# Fitting an antibody Fv to a polar face of a Roadblock/LAMTOR2 domain

How do you grip a protein surface dominated by carboxylates, amides and hydroxyls? Water already serves these groups well, so a binder has to make up for the hydrogen bonds it displaces while using what nonpolar surface it can find. That is the problem at this site on a Roadblock/LAMTOR2 domain-containing protein from a Gammaproteobacteria bacterium. All structures and outcomes here are computed, not measured.

Target sequence: MSQKIADVLSGFIEINGVKSVALVGRDGFVIESVTTEQVDMEALGAMVATAIGTTELLGKEFNLGPLSQYLVEFDNGKVIITSVGNDILALFADADTVIGGVRFAVKKRLDELLEVL

Starting Fv: VH: DVQLQESGPSLVKPSQTLSLTCSVTGDSIANQYWSWIRKFPGNRLEYMGYVKPNGSAVYNPSLKSRISITRDTSKNQYYLDLNSVTTEDTATYYCANYNLRYWGQGTLVTVSA VL: DIVLTQSPATLSVTPGNSVSLSCRASQSNNKVLHWYQQKSHESPRLLIKFAHILESGIPSRFSGSGSGTDFTLSINSVETEDFGMYFCQQVFPGQITFGGGTKLEIK

The predicted pose of the binder on its target:
């Protein structure tokens, strides 16, 4: 089961510029991750869960429906966070990544991830 | 599909600069990461570095200030310059894409007096 | 830095027999380990990605296994076109390193 999840997560790492990917429960527990960098995954899981929870509250306030994607651009990196079933997918990409292509590739691979959950 | 082809001199004298070109067809180089790798006599592979979409590069620390990787998106080419070469730089040089899935044919560069 | 140690350095095999090639990493647990084949006068070709995922177009006689520090490339029923060099390659922590290679040659 976790090896099948790891295999699908590896596909996200193949996206040009993506350095780390994590599947995180809404309690902040990291279900599975694949990374090319040194990352404190437990701390990251907790932070990701908080970020998406706050963003969903914003969506409820304005009646925007379910969260699709949460994209943040920093000077030195980019983060994409999205719901996948009852869980959270978080991707971390290089600052120079062309984000439009990453978002498209993520959308395509989300169905594969759902099938193994 | 993506094809890569190295070109440049096959013989370089010690202390000179080794300069190679990678020509890419089948995809644009503009928004991707592009690599140089070399294979020494004795079949040892060394990852040399890569150029980023913004035109800056990241280098293997062992090559430090001797290496420069640049690109020209209008020609769909990227380049390797290796300064102050010695006979220890004799190798087959390959260009490759970011995840090392597509490789050029390789070009042997011999450094000798 | 991660050092990848491949063994054996040379492996002699009669076509039709099966072989296993070893790659040991000095540090554990990123699963970003890939296997490449390089035949004489050719460029390296990706065979196995992420330790066990077969690259598209690669014959099913190739397989990969392992985790942590110990990884294996297996070739079931070696064919004459399989002779050449095999390299493992890892990305972690943000460095790309290659193993020293295993030469597969006819016995």
């Amino acid at each position: 089961m976790s090896q099948k999840i790891a295999d699908v997560l590896s596909g996200f790492i193949e996206i040009n510029g993506v350095k780390s990917v994590a599947l995180v429960g809404r309690d902040g527990f990291v279900i599975e991750s694949v990374t090319t960098e040194q990352v404190d995954m437990e701390a990251l899981g907790a932070m990701v869960a908080t970020a998406i929870g706050t963003t969903e509250l914003l969506g409820k306030e304005f009646n925007l429906g379910p969260l699709s994607q949460y994209l943040v651009e920093f000077d030195n990196g980019k983060v994409i966070i999205t719901s996948v079933g009852n869980d959270i997918l978080a991707l971390f990409a290089d600052a120079d990544t062309v984000i439009g292509g990453v978002r498209f590739a993520v959308k395509k691979r989300l169905d594969e991830l759902l099938e193994v959950l | 599909d993506v094809q890569l082809q190295e070109s440049g001199p096959s013989l370089v004298k010690p202390s000179q600069t080794l300069s190679l070109t990678c020509s890419v067809t089948g995809d644009s180089i503009a928004n991707q990461y592009w690599s140089w790798i070399r294979k020494f006599p004795g079949n040892r592979l060394e990852y040399m570095g890569y150029v980023k979409p913004n035109g800056s590069a990241v280098y293997n620390p062992s090559l430090k200030s001797r290496i420069s990787i640049t690109r020209d998106t209008s020609k769909n080419q990227y380049y390797l310059d290796l300064n102050s070469v010695t006979t220890e730089d004799t190798a087959t040089y390959y260009c490759a894409n970011y995840n090392l899935r597509y490789w050029g044919q390789g070009t042997l560069v011999t450094v000798s007096a | 830095d991660i050092v990848l140690t491949q063994s054996p350095a040379t492996l002699s095999v009669t076509p039709g027999n099966s072989v296993s090639l070893s790659c040991r990493a000095s540090q554990s647990n990123n699963k970003v380990l890939h296997w490449y084949q390089q035949k004489s006068h050719e460029s390296p070709r990706l065979l196995i990605k992420f330790a066990h995922i077969l690259e598209s177009g690669i014959p099913s006689r190739f397989s990969g296994s392992g985790s942590g520090t110990d990884f294996t490339l297996s070739i079931n029923s070696v064919e004459t076109e399989d002779f050449g060099m095999y390299f493992c390659q890892q990305v972690f922590p943000g460095q790309i390193t290659f193993g020293g290679g295993t030469k597969l040659e006819i016995k």

Numbering is sequential along each chain and follows no antibody scheme. Binder residues are marked heavy or light, and each variant is compared with the parent, the best design up to that point.

## Light Pro93Asn

Light Pro93Asn, in CDR-L3, outperforms the starting design in silico and becomes the parent. The proline rests against target Gln38. The asparagine hydrogen-bonds to that residue's backbone and pairs its own backbone with that of target Thr36, taking over from light Gly94. Proline has no amide hydrogen and restricts the chain, so removing it plausibly improves this pairing, although light His52 loses its packing against target Asp7.

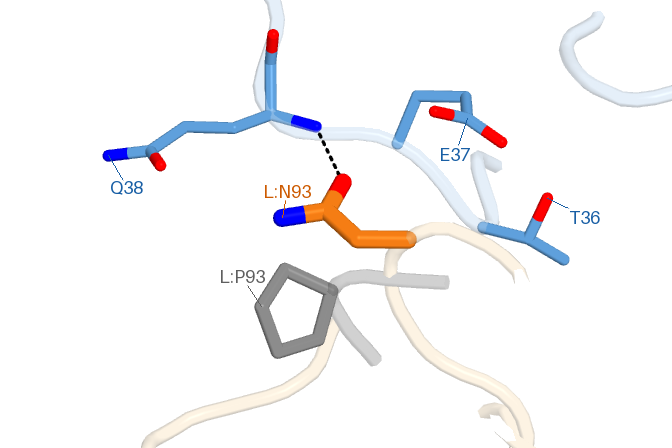
Light Pro93Asn near target Thr36, Glu37 and Gln38, with the old side chain gray, the new one orange and target residues blue. The close-ups each come from a single predicted structure, whose polar contacts are dashed; the description keeps to bonds found in a majority of the models.

## Heavy Asn54Tyr + heavy Tyr98Asn

Heavy Asn54Tyr + heavy Tyr98Asn is far inferior by the score and is dropped. In the parent, heavy Asn54 in CDR-H2 hydrogen-bonds to and packs against target Asp96, while heavy Tyr98 in CDR-H3 lies against target Asn16. The variant cannot be placed reliably on the target. Added bulk at one position, a lost ring at the other, or both could be responsible.

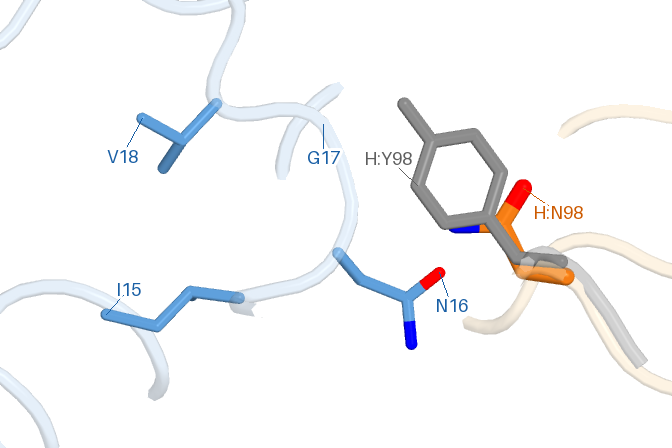
Heavy Tyr98Asn, overlaid on the parent's pose, near target Ile15, Asn16, Gly17 and Val18.

## Heavy Tyr33Pro

With heavy Tyr33Pro, the Fv underperforms severely in silico, so the parent stays. This CDR-H1 tyrosine covers target Asn16, Gly17 and Asp94 and hydrogen-bonds to the aspartate, spanning separate target loops. The variant yields no dependable pose. Proline removes the ring, the hydroxyl and the backbone amide hydrogen together, and any of these losses may matter.

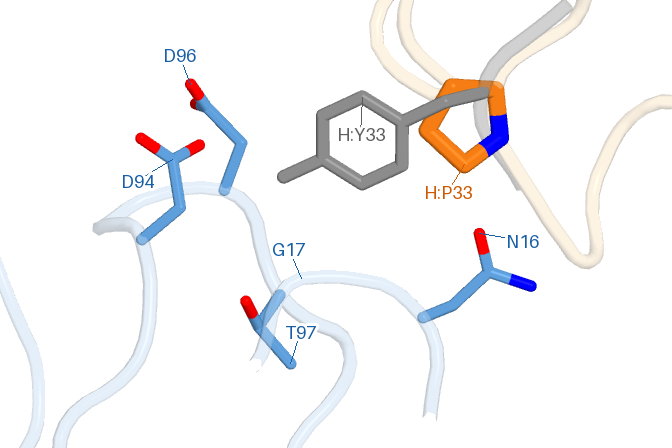
Heavy Tyr33Pro, overlaid on the parent's pose, near target Asn16, Gly17, Asp94 and Asp96.

## Heavy Asn54Asp

Heavy Asn54Asp is about level with the parent by the score and is not adopted. The aspartate still packs against target Asp96, but gives up the asparagine's hydrogen bond and brings like charges close. Meanwhile, heavy Tyr33 gains a backbone hydrogen bond to target Asn16, which may offset the expected repulsion.

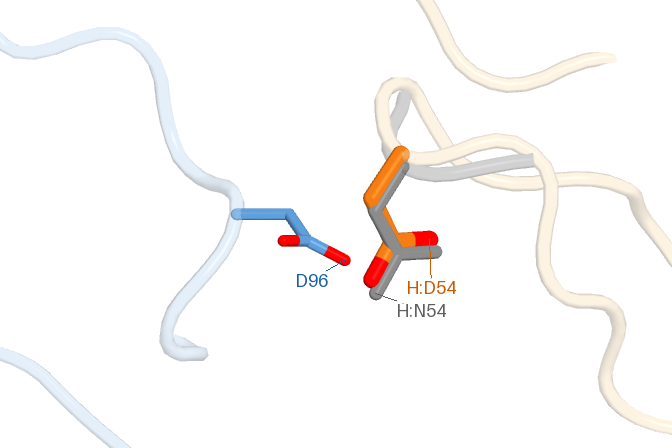
Heavy Asn54Asp beside target Asp96.

## Heavy Tyr98Lys + light His52Ser

The pair heavy Tyr98Lys + light His52Ser underperforms in silico and is set aside. Where the tyrosine leans on target Asn16, the lysine finds no lasting partner. In CDR-L2, the histidine hydrogen-bonds to target Gln3 and Asp7, whereas the shorter serine only grazes these helix residues. Both replacements shed contacts, so the cost cannot be assigned to either alone.

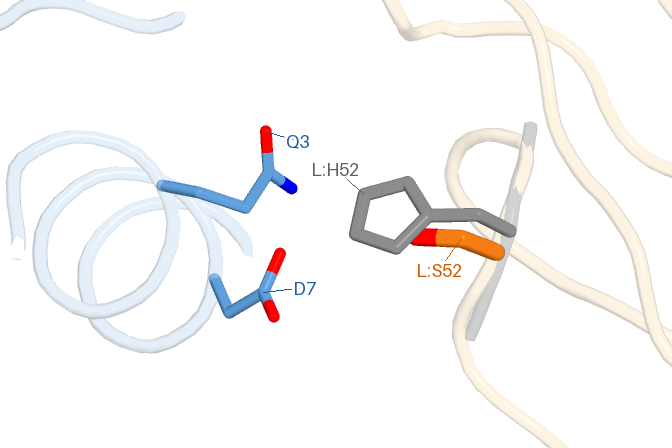
Light His52Ser beside target Gln3 and Asp7.

## Heavy Asn54Asp + light Lys31Tyr

Heavy Asn54Asp + light Lys31Tyr is superior by the score, and both replacements carry forward. In CDR-L1, the lysine's hydrogen bond to target Gln3 gives way to tyrosine packing against target Ala6. Heavy Asp54 again sits close to the like charge of target Asp96. Elsewhere, heavy Tyr33 gains a backbone hydrogen bond to target Asn16 and contact with target Asp96, and heavy Asn99 bonds to the backbone of target Glu14.

Since heavy Asn54Asp alone is neutral on the same parent, the tyrosine probably supplies the gain, by itself or in concert with the aspartate. Covering a methyl group with a ring can be worth more than an exposed hydrogen bond from a flexible lysine.

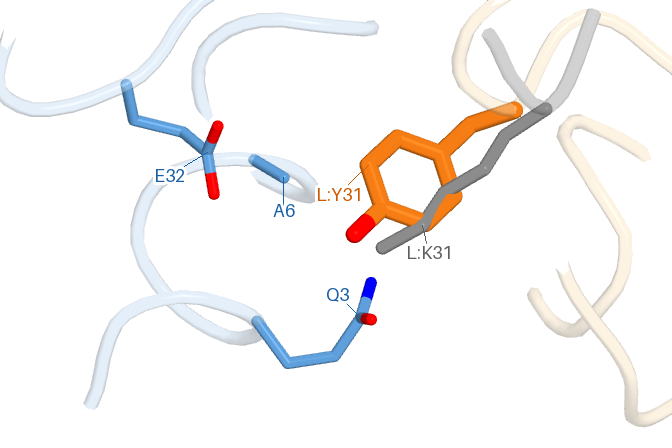
Light Lys31Tyr with target Gln3, Ala6 and Glu32.

## Light Ala51Ile + light Gly94Asn

Combining light Ala51Ile + light Gly94Asn gives a variant that outperforms the parent in silico and succeeds it. At light position 51 in CDR-L2, neither residue engages the target consistently. In CDR-L3, the glycine only skims target Glu37, while the asparagine hydrogen-bonds to target Lys19, a natural donor for an amide oxygen.

Heavy Asp54 also gains a backbone hydrogen bond to target Asp96, and light Tyr31 reaches target Val34, while light Asn30 loses its bond to the backbone of target Ser33. The new asparagine is the more visible explanation, but the isoleucine could contribute by shaping its loop.

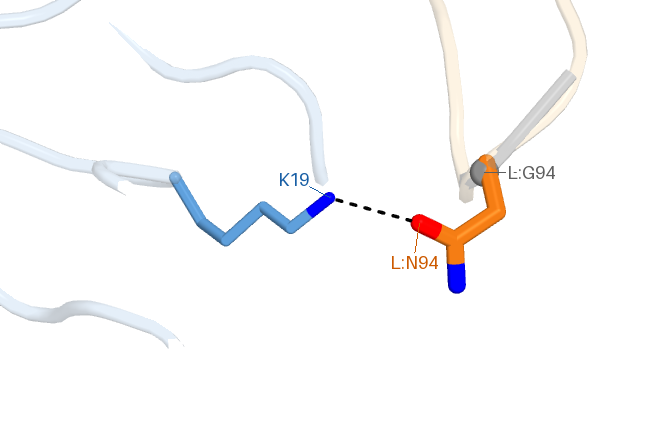
Light Gly94Asn beside target Lys19.

## Heavy Asn99Tyr

Heavy Asn99Tyr, in CDR-H3, is inferior by the score, so the asparagine remains. That asparagine packs against target Glu14 and hydrogen-bonds to its backbone. The tyrosine contacts both target Ile13 and Glu14 and moves the hydrogen bond to the backbone of Ile13, while heavy Tyr33 loses its packing against target Asp96. The larger residue may gain local contact at the expense of the wider fit.

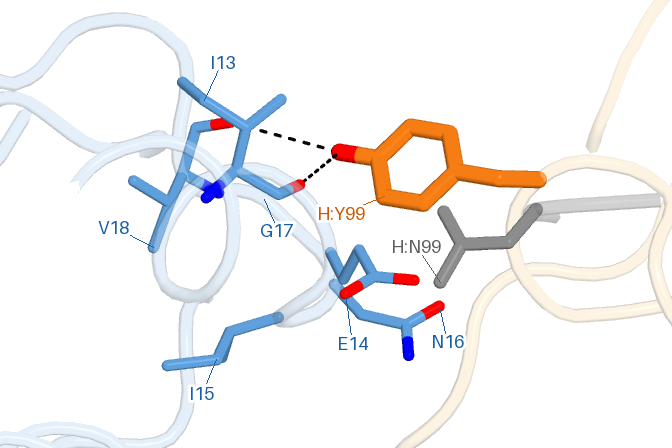
Heavy Asn99Tyr along the target segment from Ile13 to Val18.

## Heavy Gln32Leu

Heavy Gln32Leu makes essentially no difference in silico and is not kept. Either side chain at this CDR-H1 position merely brushes target Asn16, which may explain the indifference. Contacts with target Asp96 reshuffle: heavy Lys52 gains a salt bridge, heavy Tyr33 and Pro53 lose their packing, and heavy Asp54 loses its backbone hydrogen bond.

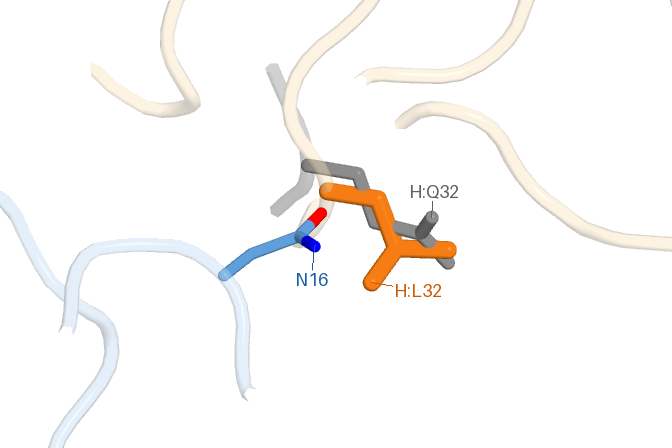
Heavy Gln32Leu beside target Asn16.

## Light Phe50Tyr

Light Phe50Tyr underperforms by a wide margin in silico and is discarded. The CDR-L2 phenylalanine lies on the target helix across Ser10, Ile13 and Glu14. With tyrosine there is no trustworthy pose, so contacts cannot show the cause. One possibility is that the ring sits too snugly to make room for a hydroxyl or offer it a partner.

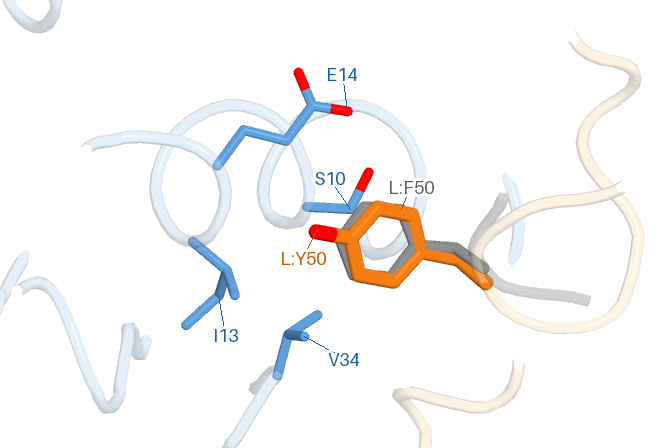
Light Phe50Tyr with target Ser10, Ile13, Glu14 and Val34.

## Heavy Tyr98Phe

By the score, heavy Tyr98Phe is inferior, and the parent stands. In this parent, the tyrosine packs against target Asn16 and hydrogen-bonds to target Lys19. Phenylalanine lacks that bond and hardly reaches target Asn16. Heavy Asn99 also lets go of target Glu14, and heavy Tyr33 of target Asp96, although heavy Gln32 now meets target Asn16 and heavy Lys52 forms a salt bridge with target Asp96. The hydroxyl thus seems to help position CDR-H3.

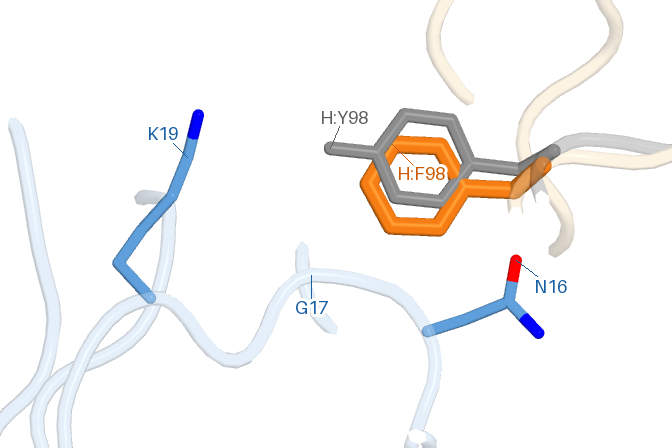
Heavy Tyr98Phe with target Asn16, Gly17 and Lys19.

## Heavy Lys52Phe

The heavy Lys52Phe variant is far inferior by the score and goes no further. The CDR-H2 lysine makes only glancing contact with target Asp94 and Asp96. Phenylalanine packs against target Asp96, but heavy Tyr33 loses its own packing there and its backbone bond to target Asn16, and heavy Asp54 loses its backbone bond to target Asp96. The ring probably disturbs its neighbours while removing a positive charge that suits this acidic loop even at a distance.

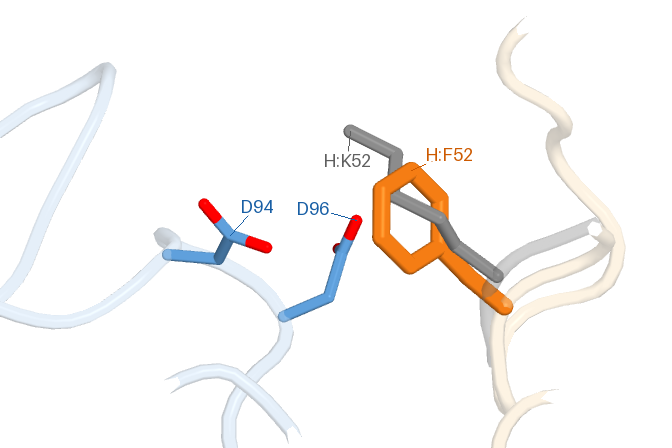
Heavy Lys52Phe beside target Asp94 and Asp96.

## Heavy Pro53Leu

Heavy Pro53Leu outperforms in silico and becomes the parent. The leucine keeps the proline's packing against target Asp96 and adds a backbone hydrogen bond to it. Heavy Tyr33 switches its hydrogen bond from target Asp94 to Asp96, and heavy Lys52 gains packing and a salt bridge with target Asp94. Freeing the CDR-H2 backbone appears to outweigh the lost packing of heavy Asn31 against target Val98 and of heavy Tyr98 against target Asn16.

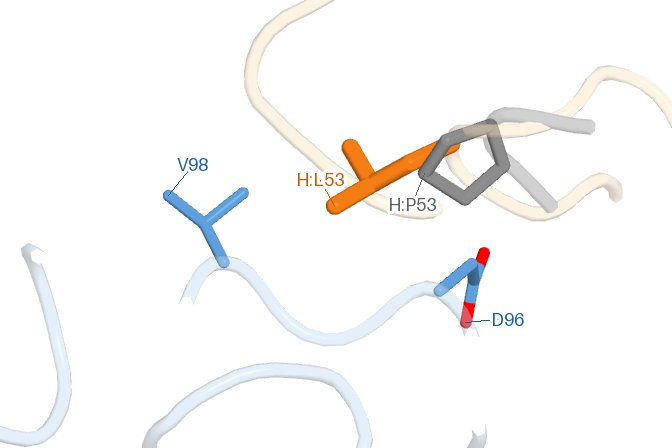
Heavy Pro53Leu beside target Asp96 and Val98.

## Heavy Tyr50His + heavy Leu53Arg

Heavy Tyr50His + heavy Leu53Arg roughly ties with the parent in silico, and neither CDR-H2 replacement is retained. The histidine loses the tyrosine's faint contact with target Lys19. The arginine preserves the leucine's interactions and adds a salt bridge to target Asp96, hydrogen bonds to the backbones of target Asn16 and Asp96, and packing against target Asn16 and Val98.

Heavy Lys52, however, loses its salt bridge to target Asp96, so the arginine may partly be taking over an existing role. Alternatively, a cost from the histidine could mask a gain.

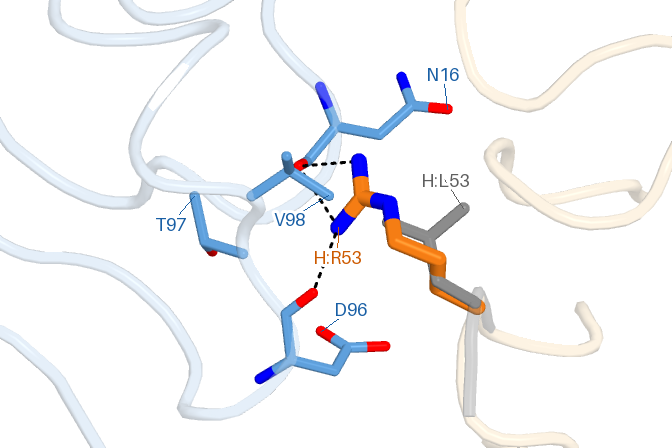
Heavy Leu53Arg with target Asn16, Asp96, Thr97 and Val98.

## Light Phe50Met

With light Phe50Met, the design is greatly inferior by the score, and the phenylalanine stays. In this parent the ring covers target Ser10, Ile13, Glu14 and Val34, of which methionine keeps only Ser10 and Ile13. Heavy Lys52 also loses its packing against target Asp94 and its salt bridge to target Asp96. A flexible hydrophobic chain apparently cannot stand in for the broad, flat ring.

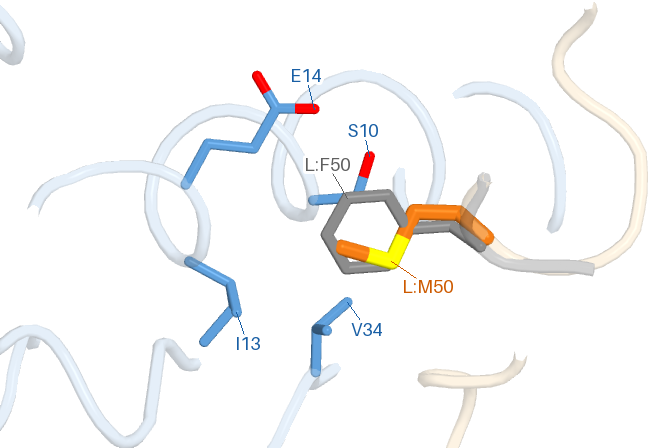
Light Phe50Met with target Ser10, Ile13, Glu14 and Val34.

## What this target wants from a binder

The best design carries heavy Pro53Leu + Asn54Asp and light Lys31Tyr + Ala51Ile + Pro93Asn + Gly94Asn. It is far superior to the starting Fv by the score, and its interface is predicted with confidence.

Final Fv: VH: DVQLQESGPSLVKPSQTLSLTCSVTGDSIANQYWSWIRKFPGNRLEYMGYVKLDGSAVYNPSLKSRISITRDTSKNQYYLDLNSVTTEDTATYYCANYNLRYWGQGTLVTVSA VL: DIVLTQSPATLSVTPGNSVSLSCRASQSNNYVLHWYQQKSHESPRLLIKFIHILESGIPSRFSGSGSGTDFTLSINSVETEDFGMYFCQQVFNNQITFGGGTKLEIK

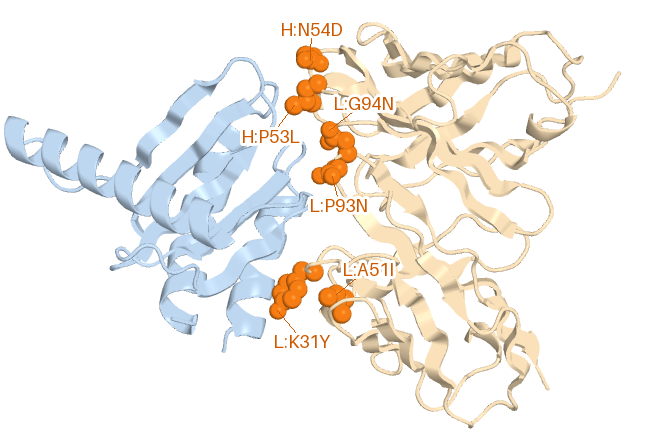
The whole final complex, with the target pale blue, the binder pale orange and side chains that differ from the start as orange spheres.

Over the target helix and nearby Val34, the predictions favor aromatic cover: phenylalanine at light 50, where tyrosine and methionine both fare very poorly, and probably tyrosine at light 31. Polar partners surround these rings in the model. Light His52 bonds to target Asp7, and light Lys49 and heavy Arg101 form salt bridges with target Glu14, though none of these is tested alone.

At the acidic target loop holding Asp94 and Asp96, the predictions favor tyrosine at heavy 33, lysine at heavy 52 and a residue with a free backbone amide, such as leucine, at heavy 53. Heavy 54 accepts asparagine or aspartate, and heavy 32 glutamine or leucine. CDR-H3 does best with tyrosine at heavy 98 and a compact asparagine at heavy 99. In CDR-L3, the favored pattern is light Asn93 pairing with the backbone of target Thr36 and, less certainly, light Asn94 meeting target Lys19.

For predicted binding, avoid proline where the backbone can hydrogen-bond, aromatic bulk at heavy 52 or 99, and treating phenylalanine and tyrosine as interchangeable. The models favor side chains that add contact while leaving their neighbours well paired with the target.